# Substitutions in a nanobody designed against an AraC-type DNA-binding domain

Target sequence: MQIIVKVREYFGLHFQESIDLSQLPALLGISQDCLDLSFMQARGISLSQALQEFRLNKLFAALTDQPRQGLGHAIEACGLSQTKGVVAQFEHAFGIEMPLFMLTCRRAADDRLFRQDHPNSDALVLPT

Starting nanobody (VHH) sequence: EVQLVESGGGLVQAGGSLRLSCVASGITFGNYFMAWYRQPPGNERDWVATIFIGIIRYADSVKGRFTVSRDNAKNTLYLQMNSLEPEDTATYYCWDPERDIWGQGTLVTVSS

Folding the sequences together gives this model.
């Protein structure tokens, strides 16, 4: 869908900044109702939910890529500093407790470094 | 280019079982995060299950009845659903957040 692609591109360029979703229809040359209906039909979620999911996906990637960065720093870098309950929203979206997620990411990163230094050793066994 | 395709949905009576599949193309599964979601008619999508590296988690409403697994050689994620209830009626989606892609969904209808 061309509208969905344009919205995703806009989010990709601007997600770290404040986004006024009320201005997006004018930028795309369509009505608010058309944008909302097209997005709900294509994605099954509202535009506001789609922006929030986009930012949460970026937070996921940031934490998996740099698992030892501060959580607050990662949240701010993803445009989520003004969002209430970011941790709870993350846990709902990904189905895993934030402390366990971050610990798992850190242990996986440590296991990669351990294997690089000890190539004949057994891997770390991650807890359940 | 990159696609997720769900299958295995259908009409089943309460107490029955179904096994859903999510086949990935254009990517290779690994230890990356994958999840199952469902969207009941007229409602928002709800999380069902997550598999991330060695971690598996289930929503309380499905714990003990649903089992997630994956076959990396076939690039396939599975959801085994047992003891189905009418409230399990929904369109089921798999999700890859790294690439921000969803499948098209597969409808599961559980009749009483």
């Amino acid at each position: 869908m061309q509208i969905i692609v344009k919205v995703r591109e806009y989010f990709g360029l601007h997600f770290q900044e404040s986004i006024d979703l009320s201005q997006l229809p004018a930028l795309l040359g369509i009505s608010q109702d058309c944008l909302d209906l097209s997005f709900m039909q294509a994605r099954g979620i509202s535009l506001s939910q789609a922006l929030q999911e986009f930012r949460l996906n970026k937070l996921f990637a940031a934490l998996t890529d740099q698992p030892r960065q501060g959580l607050g720093h990662a949240i701010e870098a993803c445009g989520l500093s003004q969002t209430k309950g970011v941790v709870a929203q993350f846990e709902h979206a990904f189905g895993i407790e934030m402390p366990l997620f971050m610990l798992t990411c850190r242990r996986a990163a440590d296991d990669r470094l351990f294997r690089q230094d000890h190539p004949n050793s057994d891997a770390l066994v991650l807890p359940t | 280019e990159v696609q997720l395709v769900e299958s295995g949905g259908g009409l089943v009576q309460a107490g029955g079982s179904l096994r859903l599949s999510c086949v990935a193309s254009g990517i290779t599964f690994g230890n990356y995060f994958m999840a199952w979601y469902r969207q009941p008619p007229g409602n928002e999508r709800d999380w069902v299950a997550t598999i991330f590296i060695g971690i598996i988690r289930y929503a309380d409403s499905v714990k003990g009845r649903f089992t997630v697994s994956r076959d990396n050689a076939k690039n396939t994620l599975y959801l085994q659903m047992n003891s189905l209830e009418p409230e399990d009626t929904a369109t089921y989606y798999c999700w890859d957040p790294e690439r921000d892609i969803w499948g098209q969904g597969t409808l599961v209808t559980v009749s009483s």

The target is the DNA-binding helix-turn-helix domain of an AraC-type transcriptional regulator from Synechococcaceae. The site comprises helical surfaces bearing target F60, F94, F101 and T104, together with the target's G95–E97 loop. All three CDRs of the starting binder touch it, as do framework residues Y37 and W47.

All structures and outcomes here are computed predictions, and none is an experimental measurement. Each design is made from, and compared with, the best one so far, called the baseline. Numbering is sequential along each chain, without an antibody scheme, and residues belong to the binder unless marked as the target's.

## I53L/I55K

I53L/I55K renders the binder less sticky toward the target in the prediction. In the baseline's CDR2, I53 rests against target T104 and L126, and I55 against target I96 and L100. The variant cannot be placed reliably. A charge beside two aliphatic side chains is a plausible cost, although the leucine may also contribute.

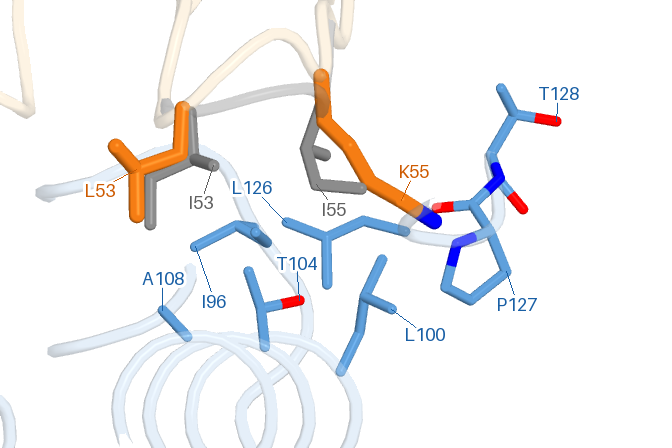
I53L/I55K laid onto the baseline pose near target I96, L100, T104 and L126, with old side chains gray, new ones orange and target residues blue. Only one of the repeated predictions is pictured each time, with dashes for its possible hydrogen bonds; the text counts only contacts that most of the models share.

## F33Y/I56P

With F33Y/I56P, predicted affinity falls sharply, and no dependable binding mode emerges. F33 in CDR1 lies against target F60 and F94, where an added hydroxyl might be buried without a partner. I56 makes no consistent contact, but proline could distort the CDR2 backbone. Either change could account for the loss.

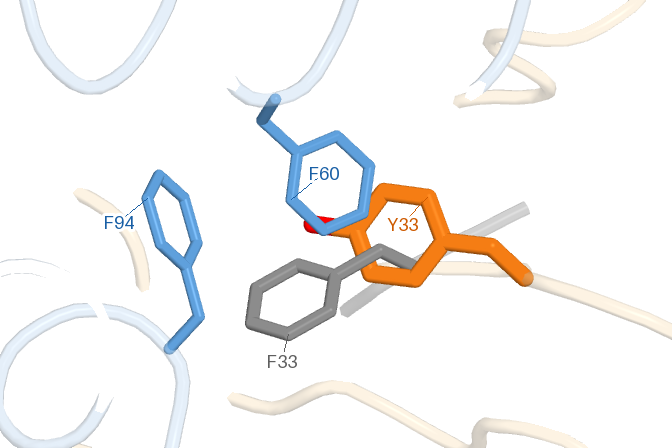
F33Y beside target F60 and F94.

## T50D/F52Y

T50D/F52Y is a large loss for predicted binding. In CDR2, T50 hydrogen-bonds to the backbone of target F94, while F52 nestles among target F101, T104 and C105. The variant's placement is uncertain. Both substitutions add polarity, which may be costly on this largely nonpolar surface.

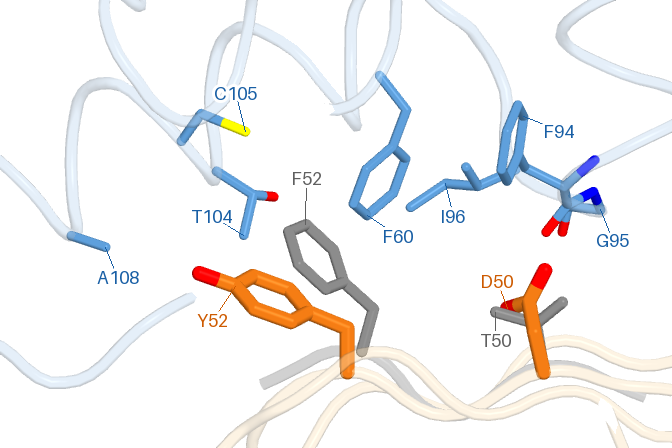
T50D/F52Y laid onto the baseline pose near target F94, G95, T104 and C105.

## I55V/W95M

I55V/W95M helps modelled binding and becomes the baseline. The shorter V55 still reaches target I96 and L100, and M95 in CDR3 takes over the tryptophan's contact with target F94. I53 also gains a contact with target A108. Smaller hydrophobic side chains may let the surfaces settle together, but neither substitution is tested alone.

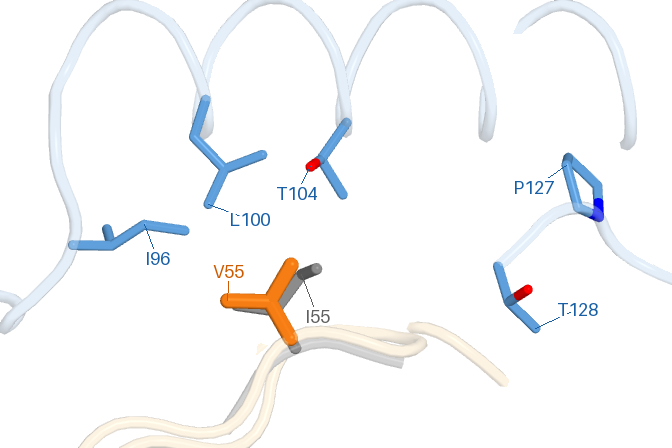
I55V beside target I96, L100 and T104.

## F52V/R57E

Should the binder carry F52V/R57E, its affinity is expected to drop steeply. In the baseline, R57 of CDR2 lies over target G95 and forms a salt bridge with target E97. No reliable complex is obtained for the variant. Glutamate would presumably repel that acidic partner, and valine may be too short to fill the space of the F52 ring.

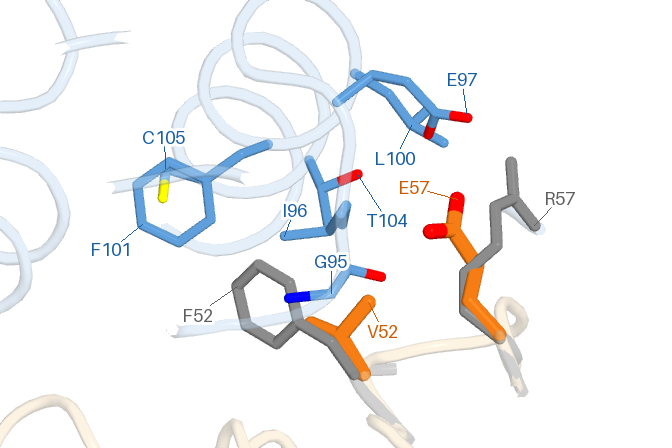
F52V/R57E laid onto the baseline pose near target G95, E97, F101 and C105.

## F29I

F29I makes the modelled binder hold the target less tightly. Neither side chain at this CDR1 position touches the target consistently, yet I53 loses its contact with target A108. An indirect effect on loop shape is possible, but direct contacts do not explain the result.

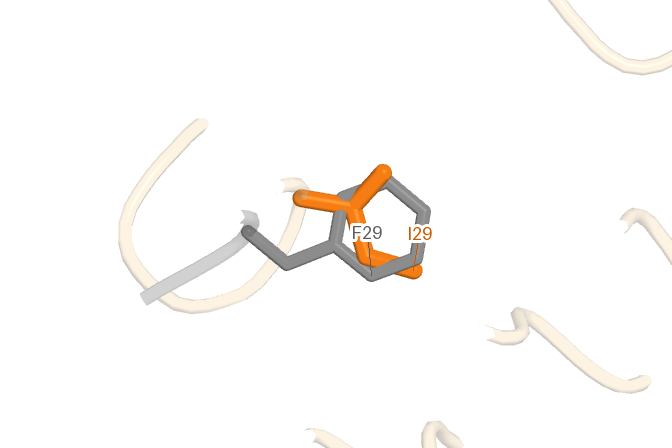
F29I, with no target residue near enough to be drawn.

## F52L

With F52L, computed affinity falls. Phenylalanine spans target F101, T104 and C105, whereas leucine reaches only target T104, and neighbouring I53 loses its own contact with that threonine. Because this substitution stands alone, it suggests that hydrophobicity is insufficient at position 52 and that the broad, flat ring matters.

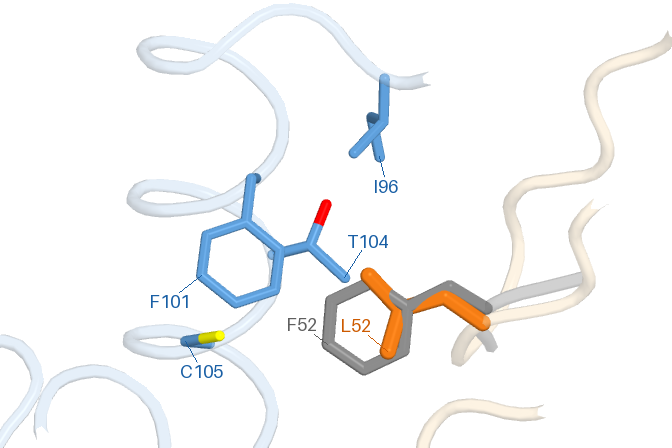
F52L among target I96, F101, T104 and C105.

## V55Y

V55Y is a major setback for predicted binding. Tyrosine keeps the contact with target L100 and extends to target T104, P127 and T128, but gives up target I96. The ring seems too large for the spot that valine occupies, and its new contacts toward the end of the target chain evidently fail to compensate.

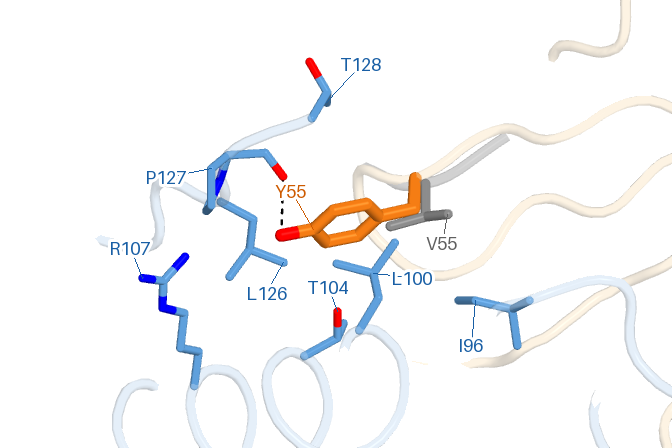
V55Y near target I96, L100, T104, P127 and T128.

## E98K

E98K improves computed binding and is carried forward. E98 in CDR3 only grazes target F60, A61 and T64. Lysine lies against target F60 and A61 and forms a salt bridge with target D65. Both parts of the side chain probably contribute: the methylenes cover nonpolar surface, and the amine puts a positive charge where the target presents a negative one.

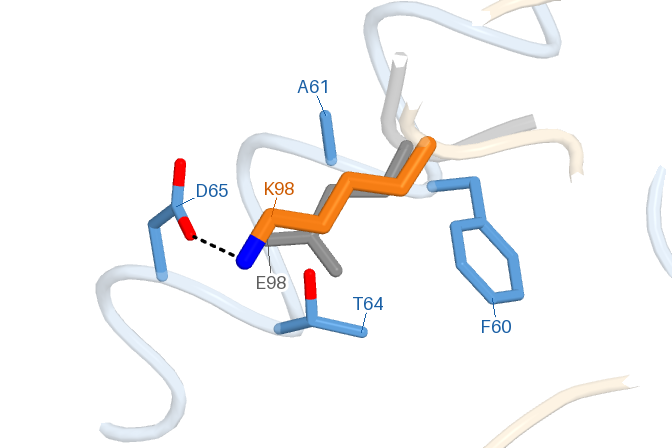
E98K beside target F60, A61, T64 and D65.

## Y32E/I53Y

If the binder carries Y32E/I53Y, its predicted affinity rises, and both substitutions enter the baseline. Y32 in CDR1 has no stable partner, whereas E32 forms a salt bridge with target R112. At position 53, contacts with target T104 and L126 give way to contacts with target T104 and A108. The pair thus engages successive turns of a target helix, although this design cannot apportion the gain.

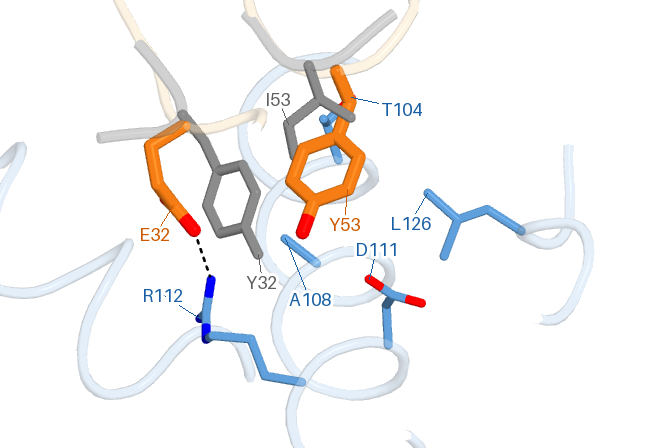
Y32E/I53Y near target T104, A108, R112 and L126.

## T50N/R57K

T50N/R57K leaves the binder far less sticky toward the target in the model. The polar contacts survive: N50 hydrogen-bonds to the backbone of target F94 and G95, and K57 pairs with target E97. However, position 57 no longer rests on target G95, Y53 leaves target T104, and V55 leaves target I96. Even conservative substitutions can apparently disturb the surrounding packing.

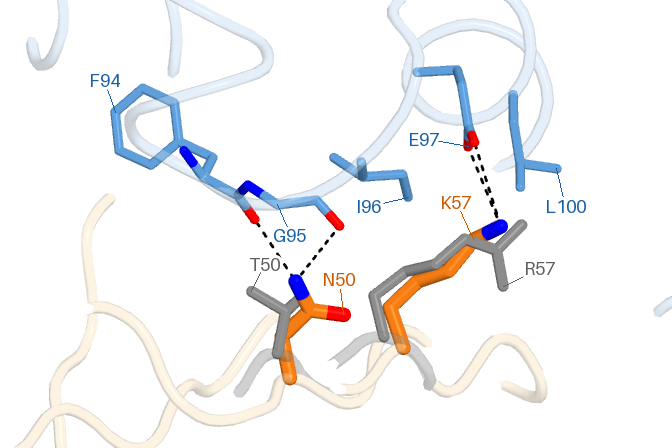
T50N/R57K beside target F94, G95, I96 and E97.

## F52L/D100S

With F52L/D100S, modelled affinity declines. D100 in CDR3 forms a salt bridge with target R8 and a hydrogen bond with target N57, while serine merely brushes both. L52 retains target F101 and T104 but misses target C105. E32 also parts from target R112, W47 from target F94, and V55 from target I96. Since F52L alone is unfavorable on an earlier baseline, the cost of D100S is unresolved.

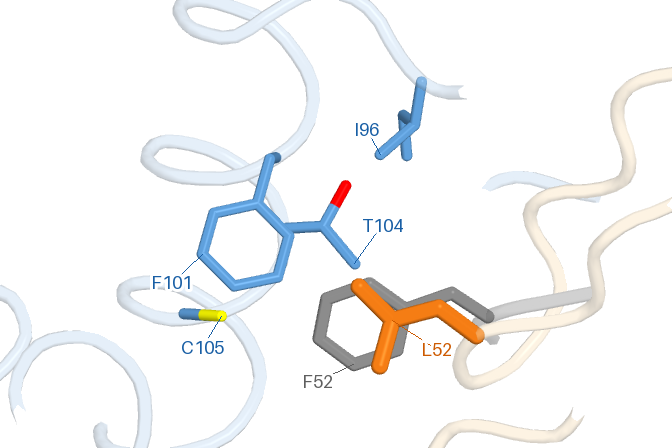
F52L beside target I96, F101, T104 and C105.

## F52M/D100K

F52M/D100K is a severe loss for computed binding. Methionine reaches the same target residues as F52. K100 leans on target N57 but lacks the aspartate's hydrogen bond and salt bridge, and the pairing of E32 with target R112 disappears. Repulsion between K100 and target R8 is a likely factor, though losing the ring at position 52 may matter too.

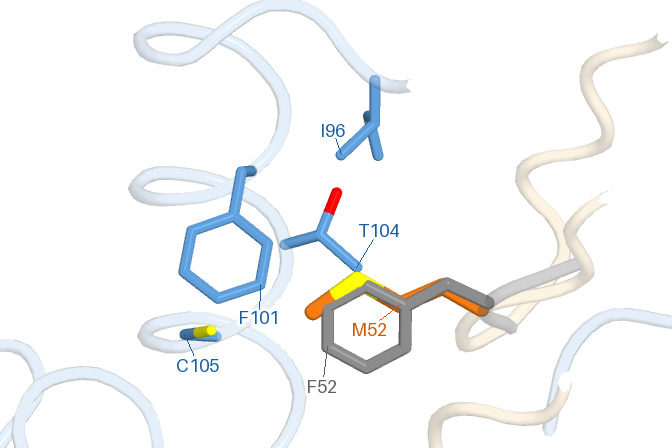
F52M among target I96, F101, T104 and C105.

## Y53R/P97S

Y53R/P97S hurts predicted binding. R53 preserves the contacts with target T104 and A108 and adds a salt bridge with target D111. In CDR3, S97 touches target F60 and F94 as proline does, but adjacent K98 loses both target F60 and its bridge to target D65. Proline's rigidity may hold that lysine in place, so the new ion pair could come at the expense of an existing one.

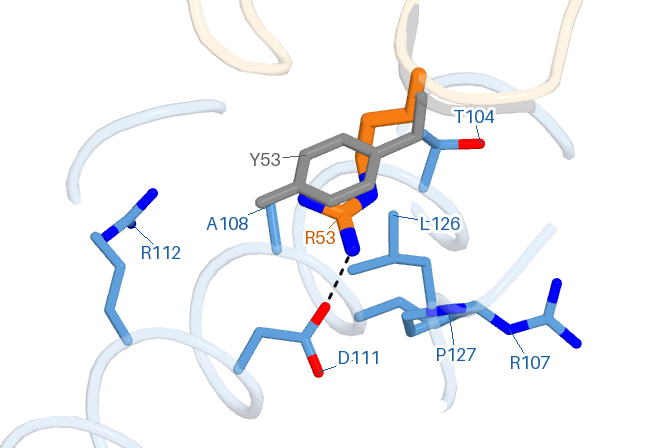
Y53R near target T104, A108 and D111.

## T50P/K98T

Should the binder carry T50P/K98T, its affinity is predicted to fall. P50 touches target G95 but has no hydroxyl to bond with the backbone of target F94. T98 keeps target F60 while giving up target A61 and D65. Y53 gains packing against target R107, and D100 against target N57, but F33, F52 and V55 lose target F94, F101 and I96, respectively. Removing both polar anchors may loosen the hydrophobic centre.

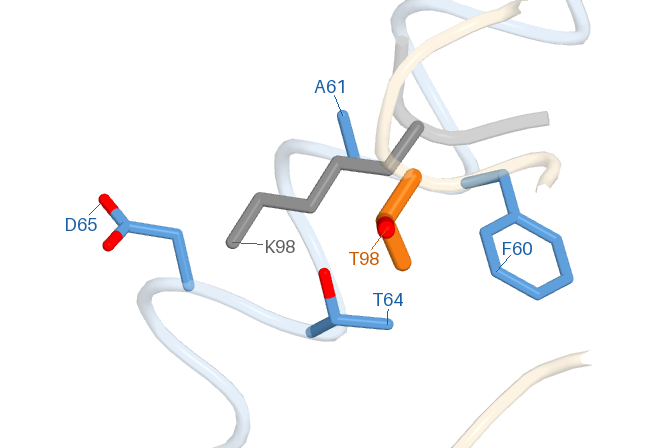
K98T beside target F60, A61, T64 and D65.

## F29I on the later baseline

On this baseline, F29I leaves the binder about as sticky as before in the prediction. Again, neither residue makes a lasting contact with the target. The contrast with the earlier loss suggests that any effect of position 29 depends on the surrounding sequence.

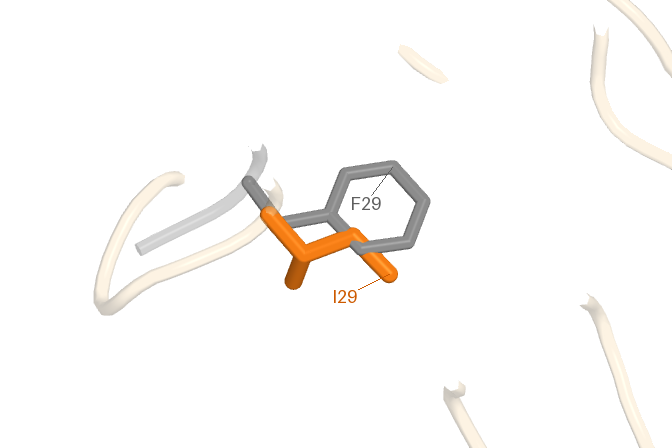
F29I, with no target residue close enough to show.

## F52H/V55E

With F52H/V55E, expected affinity falls greatly. H52 touches target I96, F101 and T104 and hydrogen-bonds to the threonine, but loses target C105. E55 retains only target L100. K98 gains target T64, while E32 loses its bridge to target R112. The new contacts probably cannot repay the cost of stripping water from polar side chains on a hydrophobic patch.

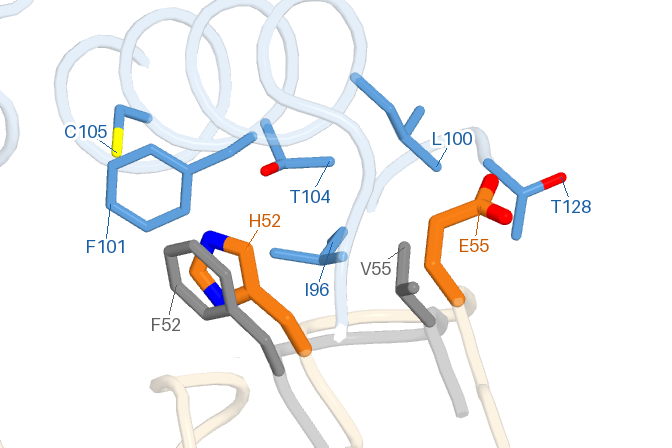
F52H/V55E near target I96, L100, F101, T104 and C105.

## Y53I

Y53I, a return to the starting residue, is a loss for modelled binding. Isoleucine keeps target T104 but not target A108, and the salt bridge between E32 and target R112 is lost. This isolates a benefit of tyrosine when E32 is present, perhaps because the ring both covers the helix and steadies the nearby ion pair.

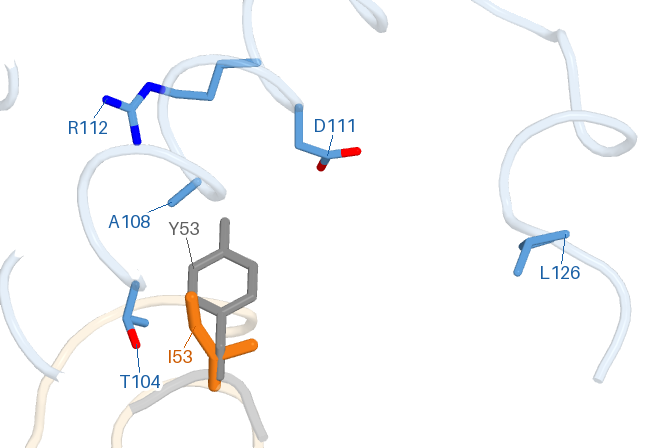
Y53I near target T104, A108 and R112.

## The final design and what the target favors

The best design overall carries Y32E/I53Y/I55V/W95M/E98K. It is predicted to bind far better than the starting nanobody, and its interface is modelled with confidence.

Final sequence: EVQLVESGGGLVQAGGSLRLSCVASGITFGNEFMAWYRQPPGNERDWVATIFYGVIRYADSVKGRFTVSRDNAKNTLYLQMNSLEPEDTATYYCMDPKRDIWGQGTLVTVSS

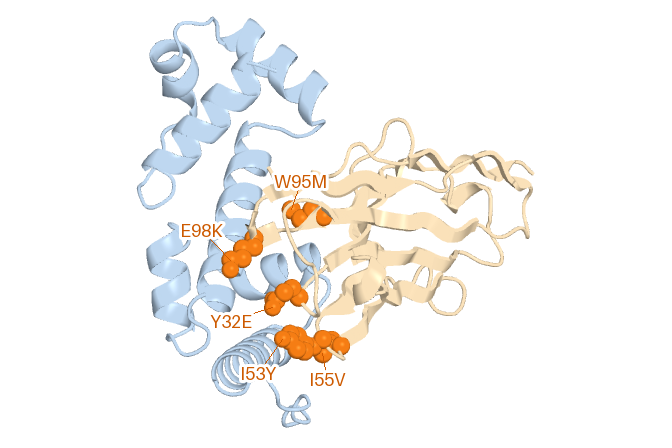
The whole final complex, with the target pale blue, the binder pale orange and side chains that differ from the start as orange spheres.

The predictions favor a closely fitted hydrophobic centre. F33 and P97 cover target F60 and F94, and W47 lies over target F94 and G95. Phenylalanine is preferred at position 52 against target F101, T104 and C105, tyrosine at 53 along target T104 and A108, and a small aliphatic residue at 55 beside target I96 and L100. The hydroxyl-bearing Y37 and T50 bond to the backbone of target A93 and F94, respectively. M95 is retained, but is not among the final contacts.

Around this centre, the predictions favor complementary charges: E32 with target R112, R57 with target E97, K98 with target D65, and D100 with target R8. Only position 98 is tested in isolation.

They disfavor replacing F52 or placing a bulky ring at 55. Paired substitutions also argue, less directly, against charge at 55, charge reversal at 57 or 100, and replacement of T50. On this target, an added hydrogen bond or salt bridge does not raise predicted affinity in designs that also give up established packing without an adequate replacement.